Researcher: The target is a bacterial chorismate mutase: MIETLKVPDDCATMDEVRAGVDRTDRELVALLERRFGYMRAAARIKQERAAVRDEARKSAVIAAARSDAEARGLPSDAIADIWDRLVEASIAYEFDEWDRLRS

The starting minibinder is: SRVARLRRKIATTQMLIRGLREYVARERGAGMLTPEDAAFYGRADRSLVRRLASLRRQLAAAQ

Predicted structure:
């Protein structure tokens, strides 16, 4: 049983790898919680419902994530696809929040 | 088909380039674009241009 998290390069067993991935996934979800918190703040601040969807901003966010992934040696096209889904989910959430705050 | 998928990827990449450039121009015009952000978005622009060129070569090879 693995009791200590090993960095990727130090893993010697699949149990260590799985433990590392599982912890990383929990950390990723915690970051998503923070990110969606900013969607709630944006919904509070934006005075027009139409302002929730900003296509130029969406393009810039995806391009930035793709570029950072590329610089880090990650599969940049796959990261861009993930970010597109994340941004679209974020926009949908923000619309719902915008409506809720003004109901 | 591969050709249809490549055409969709090309269209998506072109859309990202246009949107990125529109956003950067808007932020620059508003005085909201820091030198660090400008450099970062410049790298992102060049990366997308390279991707578009690669996709166009793949499409040509598939036809």
């Amino acid at each position: 049983m693995i009791e200590t998290l090993k960095v990727p390069d130090d893993c010697a067993t699949m149990d260590e790898v799985r433990a590392g991935v599982d912890r990383t996934d929990r950390e990723l979800v915690a970051l998503l919680e923070r990110r969606f918190g900013y969607m709630r703040a944006a919904a509070r601040i934006k005075q027009e419902r139409a302002a929730v969807r900003d296509e130029a901003r969406k393009s810039a966010v995806i391009a930035a994530a793709r570029s950072d992934a590329e610089a880090r040696g990650l599969p940049s096209d796959a990261i861009a696809d993930i970010w597109d889904r994340l941004v679209e989910a974020s926009i949908a959430y923000e619309f719902d929040e915008w409506d809720r705050l003004r109901s | 088909s591969r050709v249809a998928r490549l055409r969709r990827k090309i269209a998506t990449t072109q859309m990202l380039i246009r949107g990125l450039r529109e956003y950067v121009a808007r932020e620059r015009g508003a005085g909201m674009l820091t030198p660090e952000d400008a450099a970062f978005y410049g790298r992102a622009d060049r990366s997308l241009v390279r991707r578009l060129a690669s996709l166009r070569r793949q499409l040509a090879a598939a036809q």

Modeller: All structures and effects of sequence changes discussed here come from computational prediction, not from measurement.

Researcher: Consider p.Met15Ser in the binder. Does it raise, lower or preserve binding?

Modeller: It raises predicted binding, and this variant becomes the template for further swaps. Met15, on the first helix, only grazes target Ser59, and the much smaller serine does the same, so the contacts don't explain the gain.

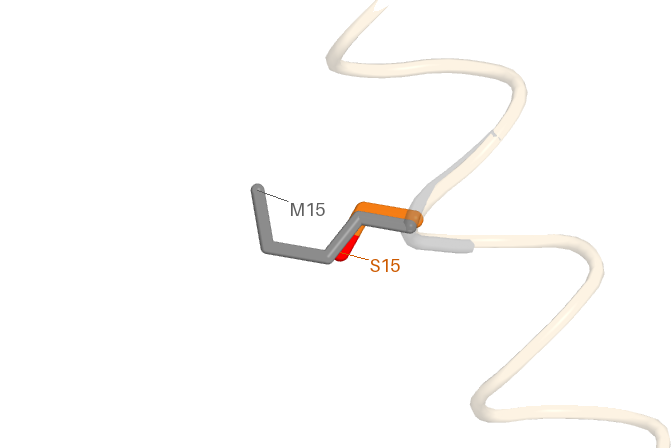
Binder swap p.Met15Ser, with no target residue near enough to draw; close-ups show the old side chain in gray, the new in orange and target residues in blue. Dashes in these pictures mark polar contacts in a single prediction; the discussion ignores those that don't recur across predictions.

Researcher: Does p.Thr12Tyr make the binder bind better?

Modeller: Yes, predicted binding goes up, and Tyr12 joins the template. Threonine at this first-helix position has no lasting contact with the target. Tyrosine rests against target Asp84 and hydrogen bonds to it, probably because its ring carries a hydroxyl far enough to reach the carboxylate.

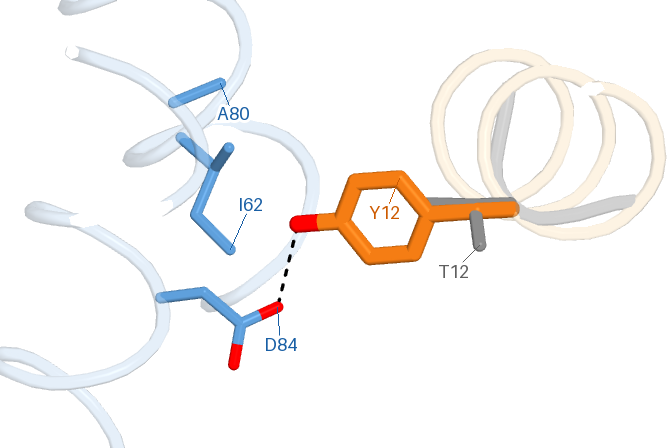
Binder swap p.Thr12Tyr, with target Ile62, Ala80 and Asp84.

Researcher: What does p.Arg51Lys do to affinity?

Modeller: It leaves modelled affinity about the same, so Arg51 stays. From the second helix, arginine forms a salt bridge with target Asp77 and lies against both that residue and target Arg66, whose charge it shares. Lysine keeps the bridge and the packing on Arg66, while shedding the close approach of like charges and the packing on Asp77. Either positive side chain seems to serve.

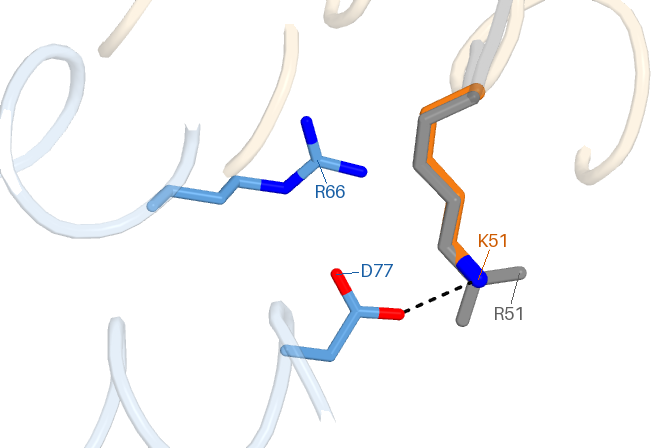
Binder swap p.Arg51Lys, with target Arg66 and Asp77.

Researcher: If the template acquires p.Leu48Asp, which way does binding move?

Modeller: Far downward, in the prediction. Leu48, on the second helix, lies against target Arg66, whereas the aspartate variant cannot be placed reliably on the target. An acid beside an arginine sounds attractive, but leucine probably supplies a greasy surface for the arginine's long stem, and may also help hold the binder's helices together.

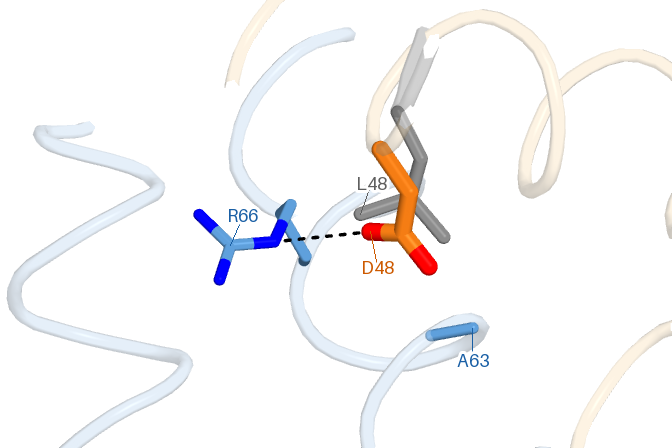
Binder swap p.Leu48Asp, with target Ala63 and Arg66.

Researcher: Take p.Gly19Gln. Is binding raised, lowered or preserved?

Modeller: Predicted binding falls sharply. Gly19, on the first helix, just brushes target Ala56 and Ser59, and with glutamine no dependable complex emerges. Having no side chain likely lets glycine sit close to the target's helix, so a faint contact need not mean spare room.

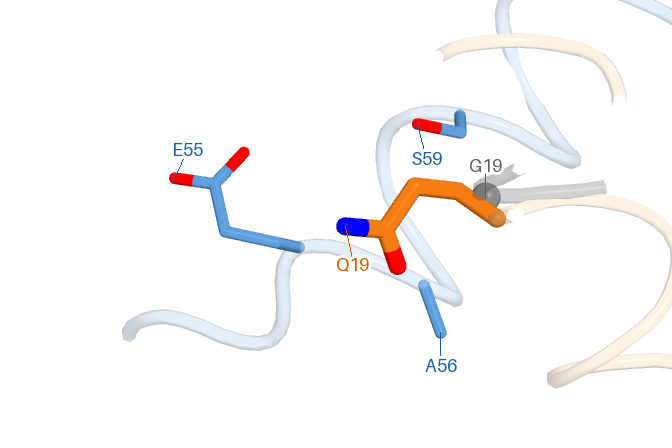
Binder swap p.Gly19Gln, with target Glu55, Ala56 and Ser59.

Researcher: Does p.Arg56Gln improve binding?

Modeller: No, computed binding stays about the same, and the template is unchanged. Neither arginine nor glutamine at this spot on the binder's second helix engages the target consistently, so the charge appears dispensable.

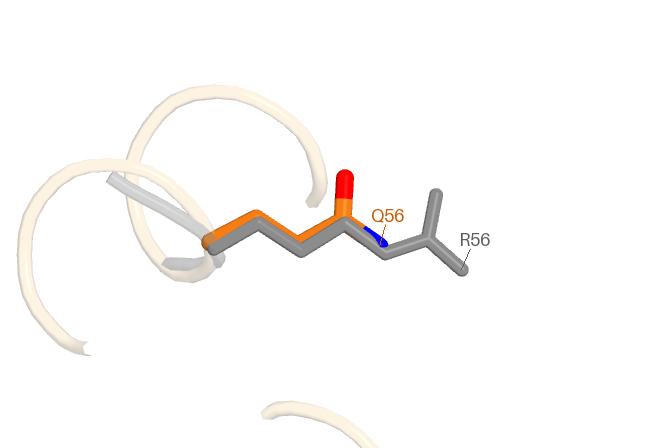
Binder swap p.Arg56Gln, with no target residue near enough to draw.

Researcher: How does p.Tyr23Arg affect affinity?

Modeller: It greatly reduces expected affinity. Tyr23, on the first helix, spreads over target Ala56, Arg57 and Ala60 and hydrogen bonds to Arg57. With arginine, the binder's position becomes uncertain. Losing the flat ring probably removes important packing, and a positive charge beside target Arg57 may add to the cost.

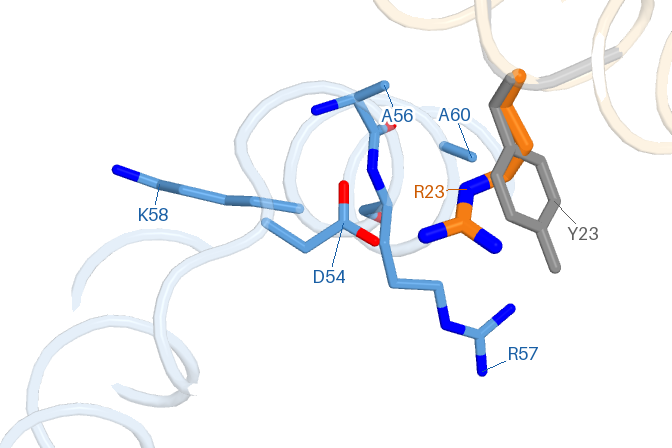
Binder swap p.Tyr23Arg, laid onto the template's pose, with target Asp54, Ala56, Arg57, Lys58 and Ala60.

Researcher: Suppose the template gains p.Ala4Glu. Where does binding go?

Modeller: Probably nowhere; the prediction stays about flat and Ala4 is retained. Near the start of the first helix, neither residue keeps in touch with the target, so the added acid presumably has little to attract or repel.

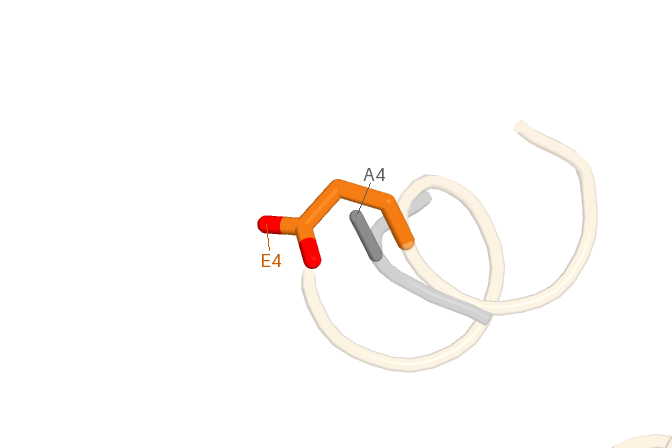
Binder swap p.Ala4Glu, with no target residue near enough to draw.

Researcher: Consider p.Ser47Trp. Does binding rise, fall or hold?

Modeller: It falls a long way in the model. Ser47, on the second helix, hydrogen bonds to target Arg66 and Glu70. Tryptophan instead lies against target Ser67, Glu70 and Ala71. Binder Leu48 also loses its contact with Arg66, and binder Arg50 its salt bridge to Glu70. The bulky ring seems to disrupt a polar network that the new packing cannot replace.

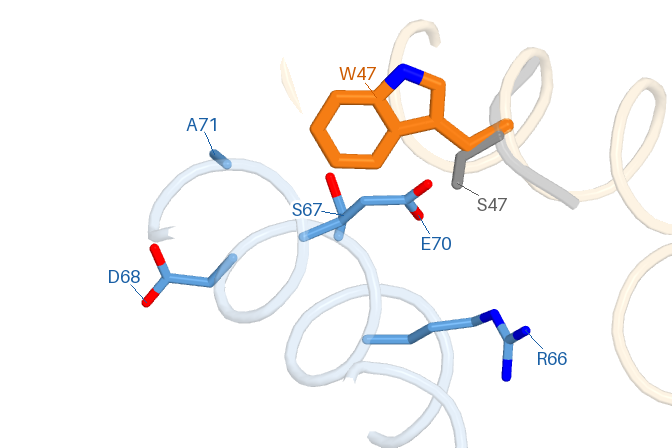
Binder swap p.Ser47Trp, with target Arg66, Ser67, Asp68, Glu70 and Ala71.

Researcher: Does p.Tyr23Asn give better binding?

Modeller: No, it is predicted to bind far worse. Asparagine still touches target Ala56 and Ala60, but gives up tyrosine's packing and hydrogen bond with target Arg57. Binder Glu27 picks up a salt bridge to Arg57, while binder Leu48 comes away from target Arg66. A short amide, even with that new bridge, apparently cannot stand in for the ring.

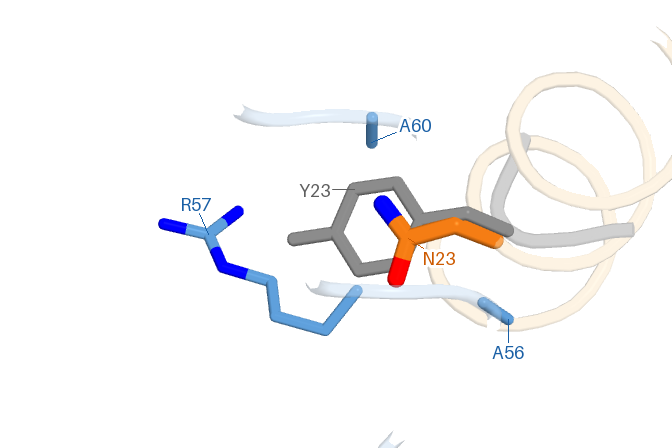
Binder swap p.Tyr23Asn, with target Ala56, Arg57 and Ala60.

Researcher: What does p.Tyr23Asp do to affinity?

Modeller: It cuts predicted affinity heavily, leaving no trustworthy binding arrangement. Aspartate could in principle pair with target Arg57, but it lacks tyrosine's broad surface. Positive, neutral and negative replacements all fare badly, which suggests that the aromatic shape, perhaps with its hydrogen bond, matters more than charge.

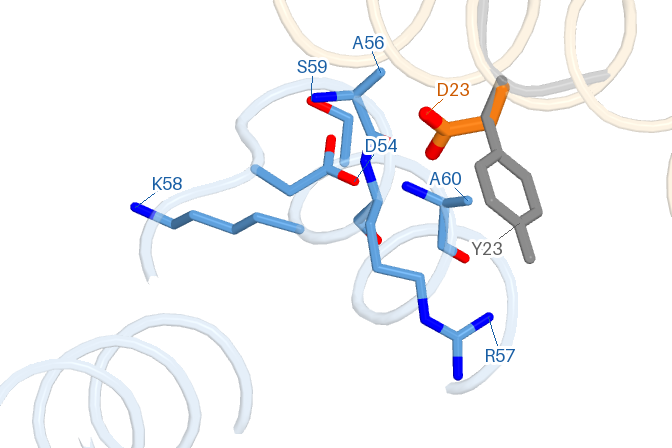
Binder swap p.Tyr23Asp, laid onto the template's pose, with target Asp54, Ala56, Arg57, Lys58, Ser59 and Ala60.

Researcher: If the template takes on p.Arg26Asn, which way does binding move?

Modeller: Downward, by the prediction, so Arg26 stays. It reaches from the first helix to form a salt bridge with Asp54, in a target loop. Asparagine makes no persistent contact, likely because it has neither the length nor the charge.

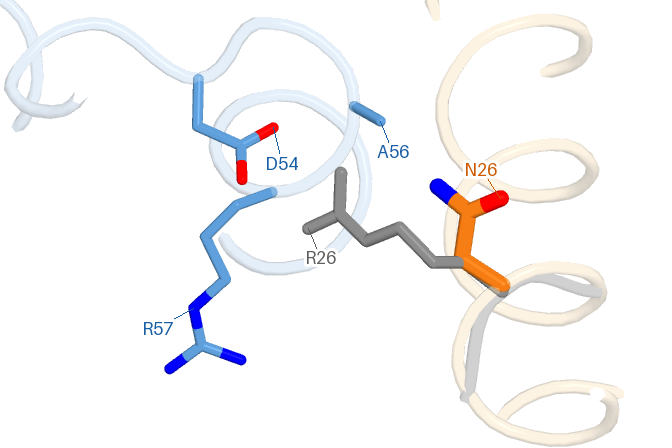
Binder swap p.Arg26Asn, with target Asp54, Ala56 and Arg57.

Researcher: Take p.Leu20Asp. Does it raise, lower or preserve binding?

Modeller: It lowers modelled binding drastically. Leu20, on the first helix, covers target Ala60 and Ala63, and the aspartate variant finds no convincing fit. Those alanines offer methyl groups to pack against, so a carboxylate there would probably lose its water without gaining a partner.

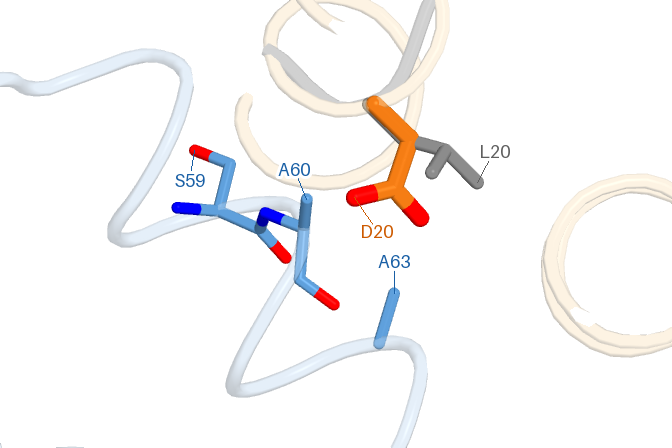
Binder swap p.Leu20Asp, laid onto the template's pose, with target Ser59, Ala60 and Ala63.

Researcher: Is binding any better with p.Glu22Ser?

Modeller: No, it is expected to stay about the same, and the template keeps Glu22. This first-helix glutamate leans on target Ala56, which serine only skims. That packing appears to contribute little.

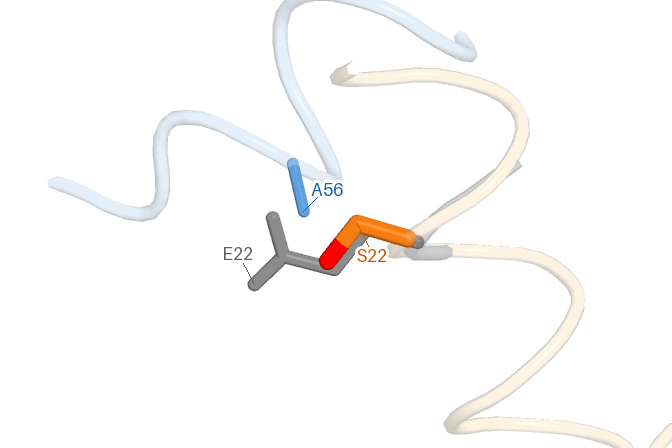
Binder swap p.Glu22Ser, with target Ala56.

Researcher: What happens to affinity with p.Tyr12Glu?

Modeller: Predicted affinity drops, so Tyr12 remains. Its hydrogen bond and packing with target Asp84 disappear, and glutamate, plausibly repelled by that acid, finds no steady partner. The binder's second helix loosens too: Ser47 and Leu48 lose their contacts with target Arg66, and Arg50 its salt bridge to target Glu70.

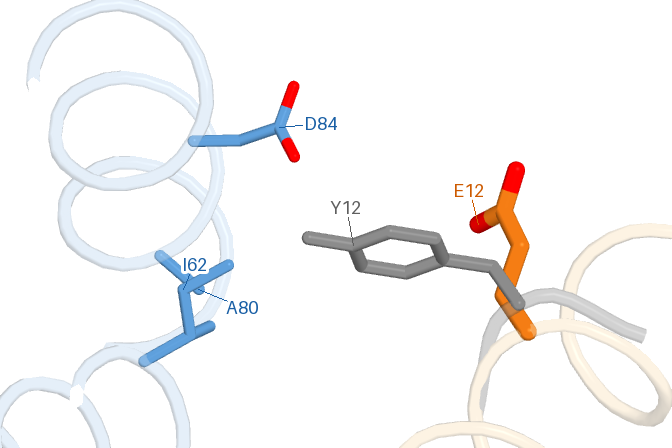
Binder swap p.Tyr12Glu, with target Ile62, Ala80 and Asp84.

Researcher: Suppose the template acquires p.Phe40Lys. Which way does binding go?

Modeller: Strongly upward in the prediction, and this variant becomes the template. Phe40, on the second helix, rests on target Ala64, and lysine does too, without forming a salt bridge. The new contact comes from neighbouring binder Tyr41, which now meets target Ala60. Trading a rigid ring for a flexible chain may let the helix settle better, though that is an inference.

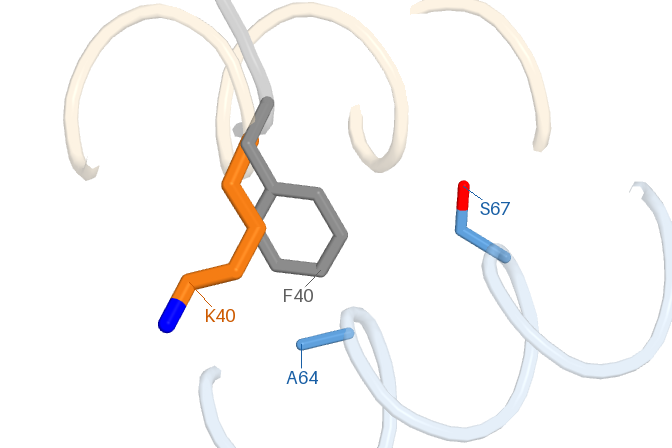
Binder swap p.Phe40Lys, with target Ala64 and Ser67.

Researcher: Consider p.Leu20Ile. Does it raise, lower or preserve binding?

Modeller: It lowers predicted binding, so Leu20 is kept. In the current template leucine sits against target Ala60, and so does isoleucine, leaving the loss unexplained by contacts. Branching nearer the backbone may fit less well. Together with the aspartate result, this suggests that both nonpolar character and shape count.

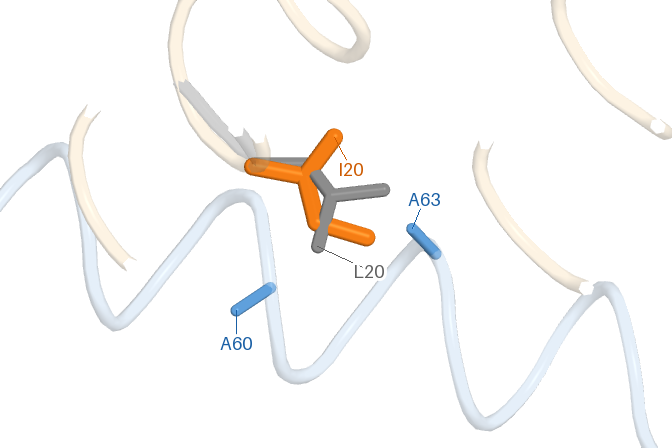
Binder swap p.Leu20Ile, with target Ala60 and Ala63.

Researcher: Which design comes out best overall?

Modeller: The one carrying p.Thr12Tyr + p.Met15Ser + p.Phe40Lys. It is predicted to bind far better than the starting design, with a confidently modelled interface.

Its sequence is: SRVARLRRKIAYTQSLIRGLREYVARERGAGMLTPEDAAKYGRADRSLVRRLASLRRQLAAAQ

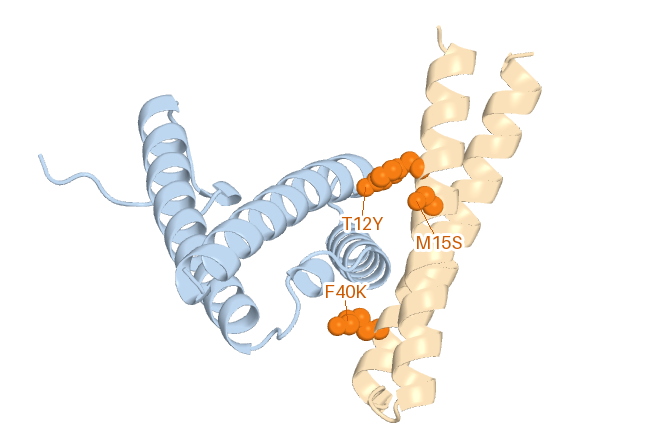
The whole final complex, with the target in pale blue, the binder in pale orange and side chains that differ from the start as orange spheres.

Researcher: What does this target want from a binder?

Modeller: The predictions favor close packing along its alanine-rich helix, flanked by polar partners. On the binder's first helix, that means glycine at 19, leucine at 20 against target Ala60, and tyrosine at 23 across target Ala56, Arg57 and Ala60. On either side, binder Tyr12 hydrogen bonds to target Asp84 and binder Arg26 pairs with target Asp54. Serine is preferred to methionine at 15.

On the second helix, they favor lysine over phenylalanine at 40, a small hydrogen-bonding serine at 47 for target Arg66 and Glu70, and leucine at 48 against Arg66. Arginine or lysine at 51 suits target Asp77. Binder Leu16, Tyr41 and Ala44 add packing and binder Arg50 pairs with target Glu70, though no variant changes them. Binder positions 4, 22 and 56 tolerate the swaps tried.

The predictions disfavor added bulk at binder positions 19 and 47, acids at 12, 20 and 48, isoleucine at 20, and giving up either the ring at 23 or the long positive side chain at 26.